# Reading a nanobody's interface with a nucleotidyltransferase

The target is a nucleotidyltransferase family protein from Terriglobus sp., possibly a single domain: MTHDRALQILREHEPDFKAKSVTHLRLFGSVARDEATNTSDVDVMVDFDPDLTLTLWEMSSVRLDLCDFLSTPVDLVREKTLKPHIRERALREAVLAF

The starting binder is a 122-residue nanobody: QVQLVESGGGLVQAGASLRLSCAASGSIFNLPNALLGWYRQAPGKQRELVAAIDALTGSTNYADSVKGRFTISRDRAKNMVYLQMNSLKPEDTAVYYCNFNDLRPGAGRNSWGQGTQVTVSS

Predicted structure:
């Protein structure tokens, strides 16, 4: 999965994610750095509407859509679930899809 | 890898009931941040989450279209997940998939069953 292709797909599906109370998606990791191989997972950081009562339901539904749209395994995280040093690195390299 | 096998699908009349079963190949009900669910896919549509149960806590959730008609449950000792489907409608016609979704950071994977066809005729 290339950097440009991943962003194109995520942006094409913005309405589908917005319908699930997603406010932002960001790429990070090897795809964001354009260093991914054919077998690399796609690292995605998600923000939800702060008024949403977030459960595993919403995370699971969004992650599975991402896997379907990208045709690749996705590691879906929220910024707050990352350990602080990993979070700092992820935020520096993050690329906003929307 | 957890292997999942669904059963219990079939052809029924509108208003009937079916019970779907999902057998898991290992102990899955002690994992934090994991969801067991039933998804369905009708022809030409995206796969949608229908009902889910938190693997650790047993807390359940449902799509609005099935609330009050469908019930997800589990048997922890048998590693089974069930979907009781009551008051079936033609709109419920789909392939139903059991899913194990591990949402722990870095886990990155989910497991799917092969699917079981449910057809509801009017």
């Amino acid at each position: 999965m290339t950097h440009d292709r991943a962003l194109q797909i995520l942006r094409e599906h913005e309405p589908d994610f917005k319908a699930k109370s997603v406010t932002h998606l960001r790429l990070f990791g090897s795809v964001a750095r354009d260093e991914a191989t054919n077998t690399s997972d796609v690292d995605v950081m998600v923000d939800f509407d702060p008024d949403l009562t977030l459960t595993l339901w919403e995370m699971s539904s969004v992650r599975l859509d991402l896997c379907d749209f990208l045709s690749t395994p996705v590691d879906l995280v929220r910024e707050k679930t990352l350990k602080p040093h990993i979070r700092e690195r992820a935020l520096r390299e993050a690329v906003l899809a929307f | 890898q957890v292997q999942l096998v669904e059963s219990g699908g079939g052809l029924v009349q509108a208003g009937a009931s079916l019970r779907l079963s999902c057998a898991a190949s290992g102990s899955i009900f002690n994992l934090p941040n994991a969801l067991l669910g039933w998804y369905r896919q009708a022809p030409g549509k995206q796969r949608e989450l229908v009902a889910a149960i938190d693997a650790l806590t047993g807390s359940t959730n449902y799509a609005d279209s099935v609330k009050g008609r469908f019930t997800i449950s589990r048997d922890r000792a048998k590693n089974m997940v069930y979907l009781q489907m009551n008051s079936l409608k033609p709109e419920d016609t789909a392939v139903y998939y059991c899913n194990f979704n591990d949402l722990r950071p870095g886990a990155g994977r989910n497991s799917w069953g092969q699917g079981t066809q449910v057809t509801v005729s009017s």

The target's site centres on a helical stretch bearing Leu56, Trp57, Met59, Ser60, Arg63 and Leu64, together with a strand running from Val74 to Val77. Numbering is sequential along each chain, without an antibody scheme.

All structures and binding effects here come from prediction, not laboratory measurement. Each variant is compared with the parent sequence, the best design so far.

## 1. L35P and R109K

Problem: Are L35P in CDR1 and R109K in CDR3 likely to harm binding?

Solution: Yes, they are likely harmful. In the parent, Leu35 touches target Leu56 and Arg109 forms a salt bridge with target Asp41. The variant cannot be placed reliably, and neither mutation can be blamed alone.

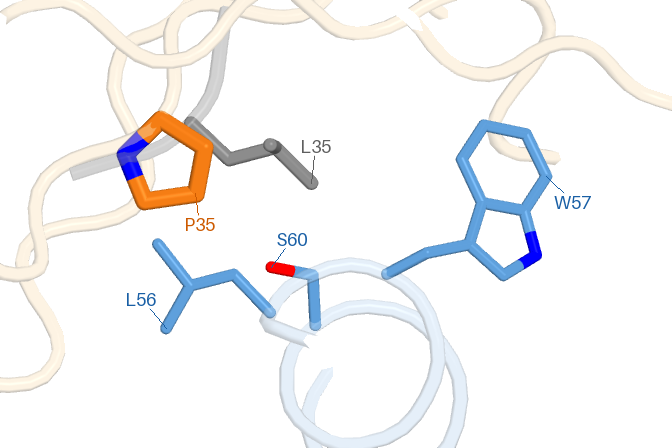
L35P, with the old side chain gray, the new one orange, and target Leu56, Trp57 and Ser60 blue. Only one of the repeated predictions is pictured each time, with dashes for its possible hydrogen bonds; the discussion ignores those that don't recur across predictions.

## 2. N33S

Problem: How does N33S in CDR1 affect the thermodynamic favourability of binding?

Solution: It is predicted to be essentially unaffected. Asparagine and serine both merely graze target Leu56, so there is probably little to lose. The parent stays.

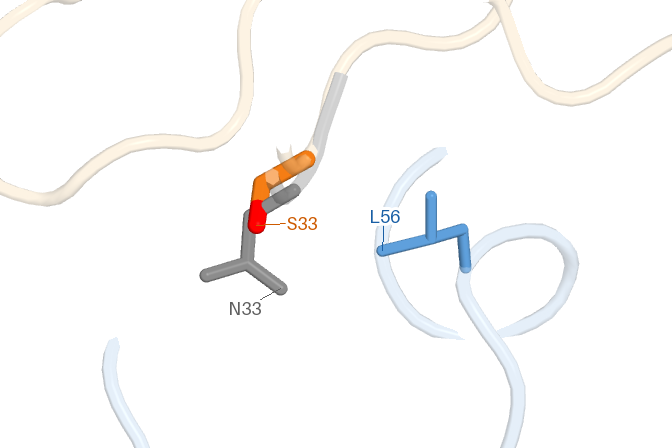
N33S beside target Leu56.

## 3. N101D

Problem: Does N101D in CDR3 sacrifice binding strength?

Solution: No, predicted strength improves greatly. Asn101 hydrogen-bonds to target Ser60 and Arg63. Aspartate keeps the Ser60 bond, forms a salt bridge with Arg63 and touches target Leu64. Adding charge without bulk apparently outweighs the loss of binder Asp102's backbone bond to Arg63. This variant becomes the parent sequence.

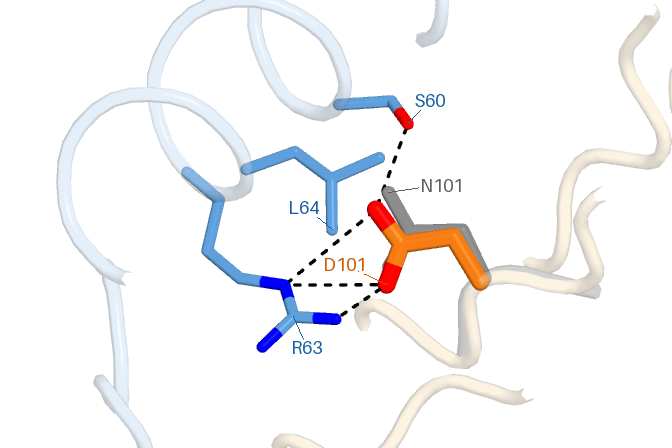
N101D with target Ser60, Arg63 and Leu64.

## 4. D101Y

Problem: Is D101Y likely to harm binding?

Solution: Yes, likely severely. No dependable binding arrangement emerges. Tyrosine lacks the charge that pairs with target Arg63, and its ring may be too large beside target Ser60.

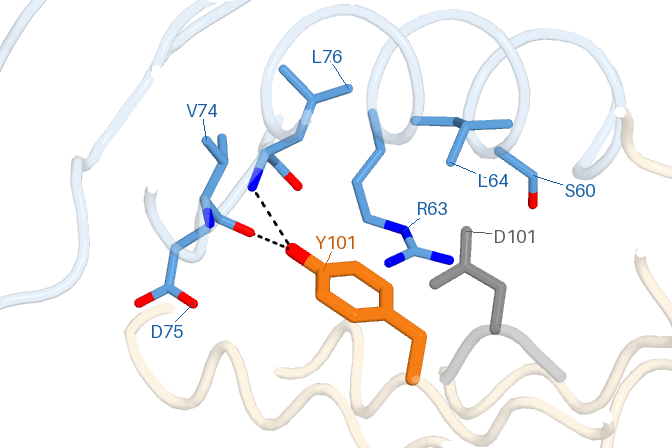
D101Y with target Ser60, Arg63, Leu64 and Val74 to Leu76.

## 5. D101G and P105R

Problem: How do D101G and P105R, both in CDR3, affect the favourability of binding?

Solution: Predicted favourability falls sharply. Arg105 rests against target Val77, which proline only brushed, but Gly101 gives up the salt bridge and the bond to target Ser60. Binder residues 108 and 109 also lose backbone bonds to target Arg63. Removing aspartate is a plausible cause, though the mutations are not separated.

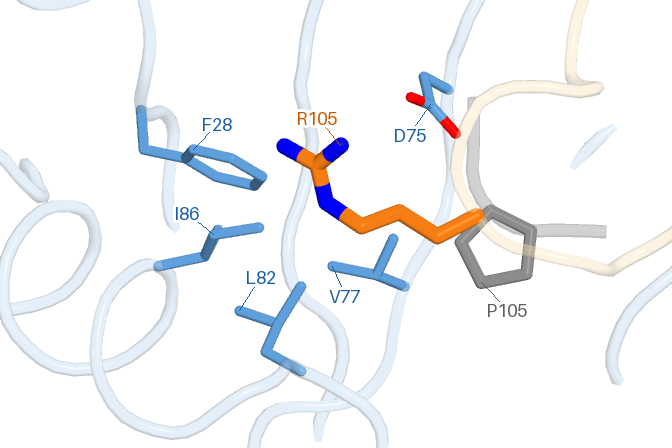
P105R with target Asp75, Val77 and Leu82.

## 6. L35P

Problem: Does L35P alone sacrifice binding strength?

Solution: Yes, predicted strength drops. Proline still touches target Leu56, but CDR3 contacts shift: despite gains elsewhere, binder Leu103 leaves target Ser60 and Arg63. Proline's constrained backbone may disturb how the loops sit.

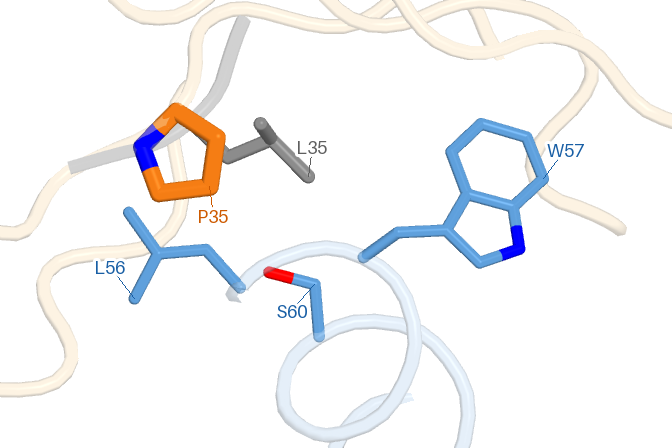
L35P with target Leu56, Trp57 and Ser60.

## 7. G108F

Problem: Is G108F in CDR3 likely to harm binding?

Solution: No, it is likely neutral. Phenylalanine lies against target Arg63 in place of glycine's backbone hydrogen bond, while neighbouring backbone bonds to target Asp75 and Arg63 disappear. Gains and losses seem to cancel, and the parent stays.

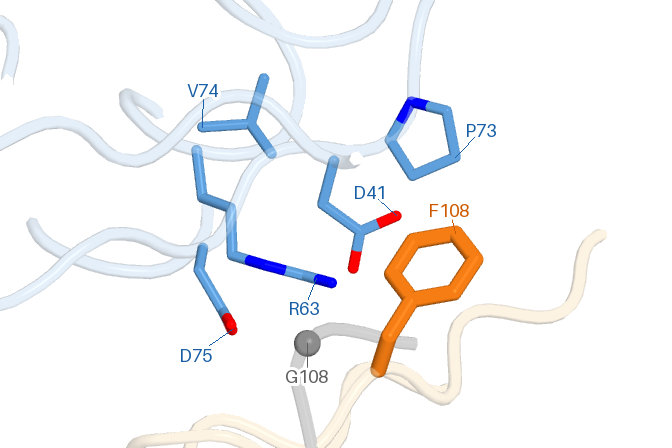
G108F with target Asp41, Arg63 and Pro73 to Asp75.

## 8. L103E

Problem: How does L103E in CDR3 affect the favourability of binding?

Solution: It is predicted to go down. Leu103 nestles among target Leu56, Met59, Ser60 and Arg63. Glutamate abandons them for a salt bridge with target Arg78, which apparently cannot repay the lost nonpolar contact.

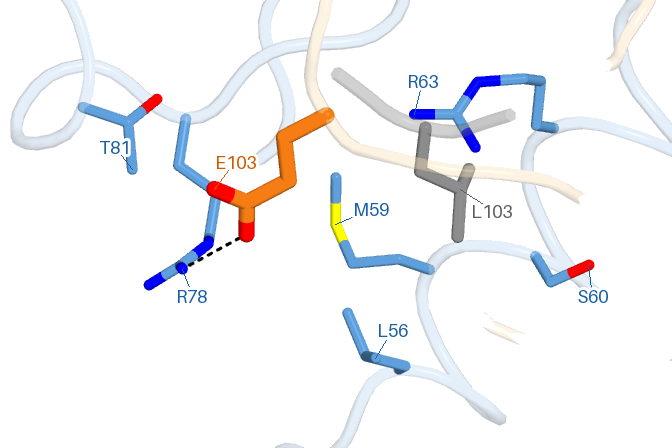
L103E with target Leu56, Met59, Ser60, Arg63 and Arg78.

## 9. L103R and G108R

Problem: Do L103R and G108R sacrifice binding strength?

Solution: Yes, the predicted loss is large. The variant's placement is uncertain, so its contacts cannot be read. Both parent residues touch target Arg63, and positive charges there may repel it, but their separate effects are unknown.

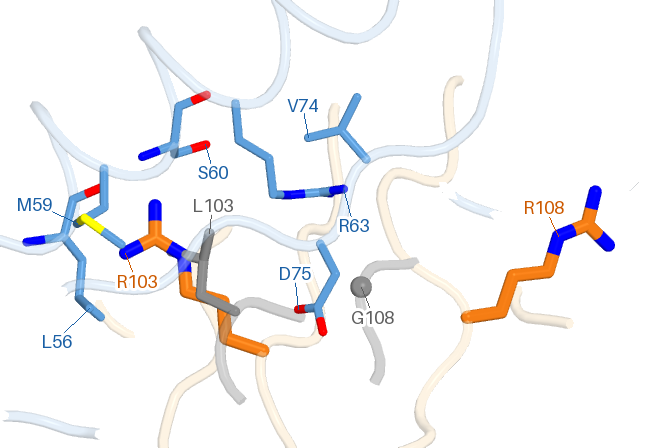
L103R and G108R overlaid on the parent's pose, with target Leu56, Met59, Ser60, Arg63 and Asp75.

## 10. D54V

Problem: Is D54V in CDR2 likely to harm binding?

Solution: Yes, it is likely harmful. Aspartate hardly reaches target Leu56, whereas valine contacts both Leu56 and Trp57. Binder Ala63 loses its contact with Trp57, but the contacts do not clearly explain the decline.

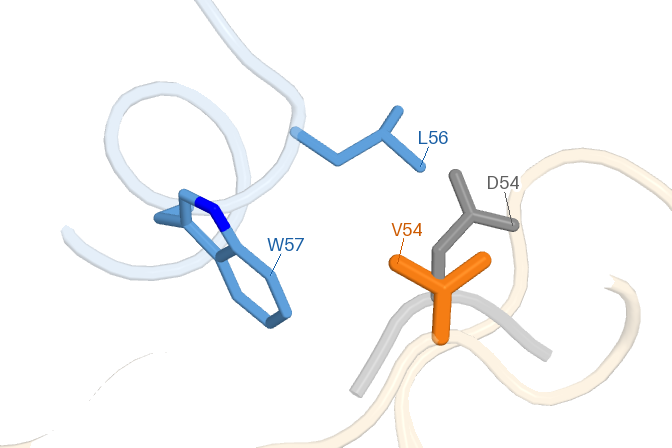
D54V with target Leu56 and Trp57.

## 11. D101E

Problem: How does D101E affect the favourability of binding?

Solution: Predicted favourability drops steeply. Glutamate keeps the bond to target Ser60 and the salt bridge with Arg63, but no longer touches Leu64. Binder Leu103 also loses contact with Ser60 and Arg63. The extra methylene probably displaces the loop, suggesting that length matters as well as charge.

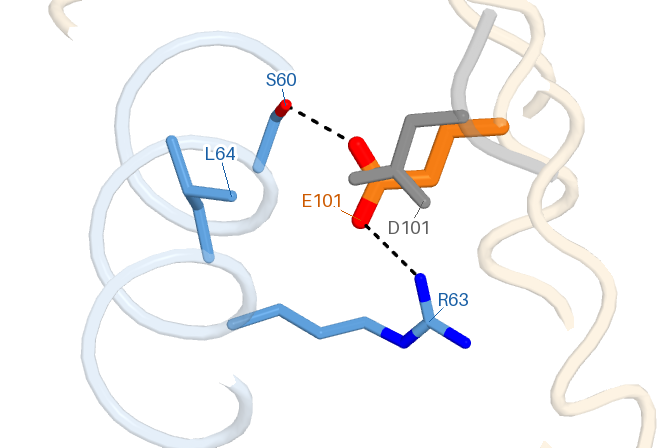
D101E with target Ser60, Arg63 and Leu64.

## 12. N110D

Problem: Does N110D in CDR3 sacrifice binding strength?

Solution: No, predicted strength improves. Aspartate retains asparagine's contact with target Leu64 and adds a salt bridge with target Arg63, although binder Arg109 loses its backbone bond there. An arginine can engage more than one carboxylate, which may explain the gain. This variant becomes the parent sequence.

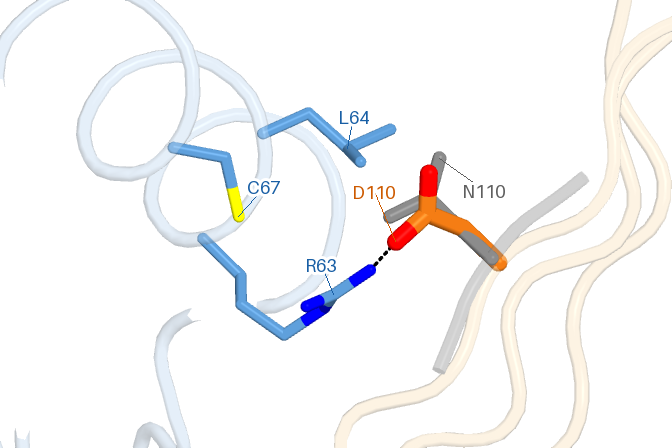
N110D with target Arg63, Leu64 and Cys67.

## 13. D54Y

Problem: Is D54Y likely to harm binding?

Solution: Yes, it is likely harmful. Tyrosine turns a marginal contact with target Leu56 into a close one and hydrogen-bonds to its backbone, which leaves the decline unexplained. As with valine, perhaps the aspartate being removed helps shape CDR2.

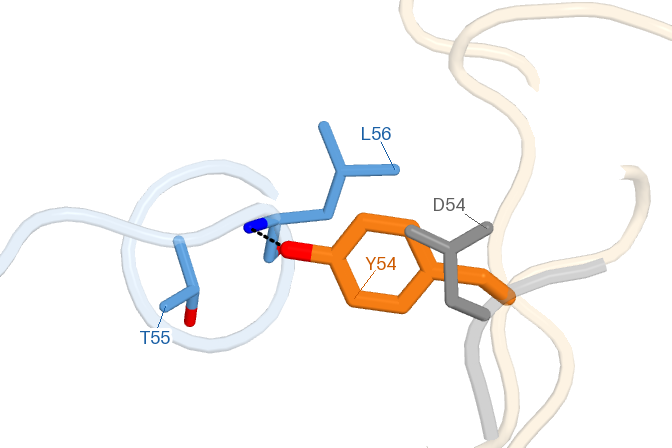
D54Y with target Thr55 and Leu56.

## 14. D101I

Problem: How does D101I affect the favourability of binding?

Solution: It is predicted to fall a long way. Isoleucine still touches target Ser60 but can neither hydrogen-bond to it nor pair with target Arg63. This again suggests a need for a short, acidic side chain.

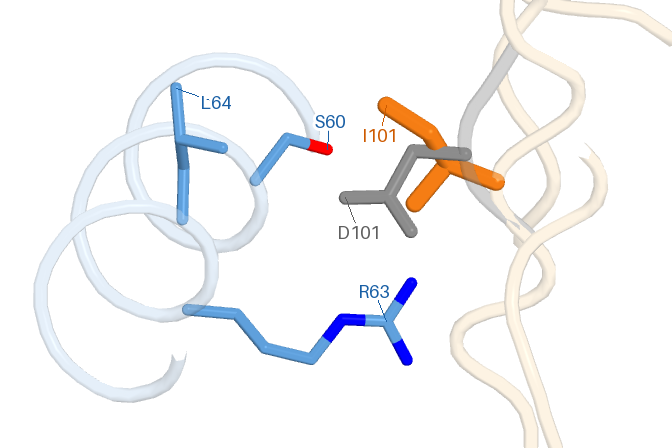
D101I with target Ser60, Arg63 and Leu64.

## 15. L103F

Problem: Does L103F sacrifice binding strength?

Solution: Yes, predicted strength suffers greatly. Phenylalanine keeps contact with target Met59, Ser60 and Arg63 but loses Leu56. Binder Asp110 leaves target Leu64, and binder Arg47 loses a salt bridge with target Asp68. The rigid ring probably fits poorly, so being hydrophobic seems insufficient.

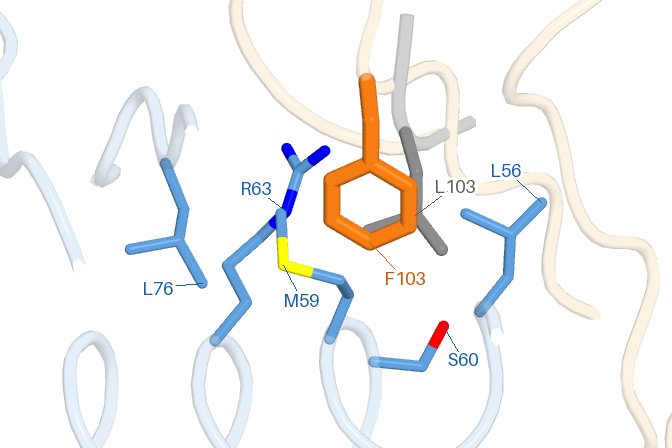
L103F with target Leu56, Met59, Ser60, Arg63 and Leu76.

## 16. N33Y and R104A

Problem: Are N33Y in CDR1 and R104A in CDR3 likely to harm binding?

Solution: No, they are likely beneficial. Tyr33, like asparagine, only skims target Leu56. Arg104 has no consistent target contact, and alanine just brushes target Asp75. These contacts do not explain the gain, and neither mutation can be credited alone. Both are kept.

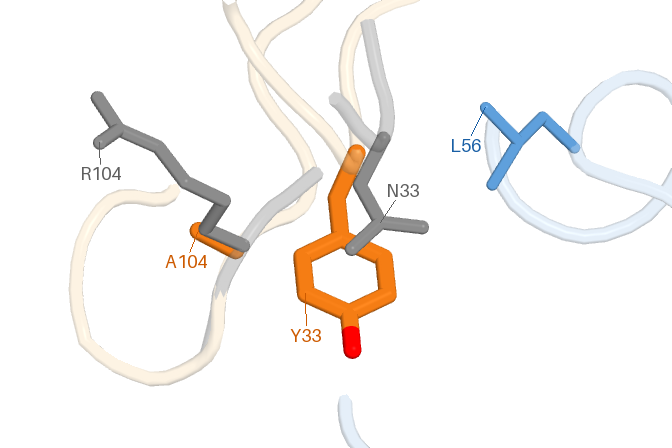
N33Y and R104A, with target Leu56.

## What the target asks of a binder

The best design carries N33Y, N101D, R104A and N110D, and is predicted to bind far better than the start: QVQLVESGGGLVQAGASLRLSCAASGSIFNLPYALLGWYRQAPGKQRELVAAIDALTGSTNYADSVKGRFTISRDRAKNMVYLQMNSLKPEDTAVYYCNFDDLAPGAGRDSWGQGTQVTVSS

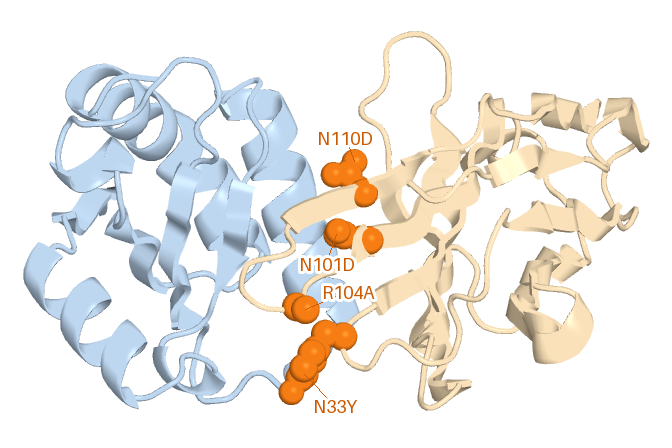
The final complex, with the target pale blue, the binder pale orange and the changed side chains as orange spheres.

The predictions favour short, acidic side chains around target Arg63. Binder Asp101 pairs with it while hydrogen-bonding to target Ser60, and Asp110 supplies a second salt bridge. At binder position 103 they favour leucine, whose branched, nonpolar side chain spans target Leu56, Met59, Ser60 and Arg63.

Around this core, binder Leu35 meets target Leu56; binder Leu49, Ala52 and Asn61 meet target Trp57; and binder Tyr39 and Trp112 meet target Leu64. The backbones of binder Gly106 and Gly108 bond to target Asp75 and Arg63 respectively, though phenylalanine is tolerated at 108.

The predictions disfavour longer or uncharged replacements for Asp101, charged or aromatic ones for Leu103, proline at 35, and valine or tyrosine at 54. Well-fitted charge and shape appear to matter more than simply adding contacts.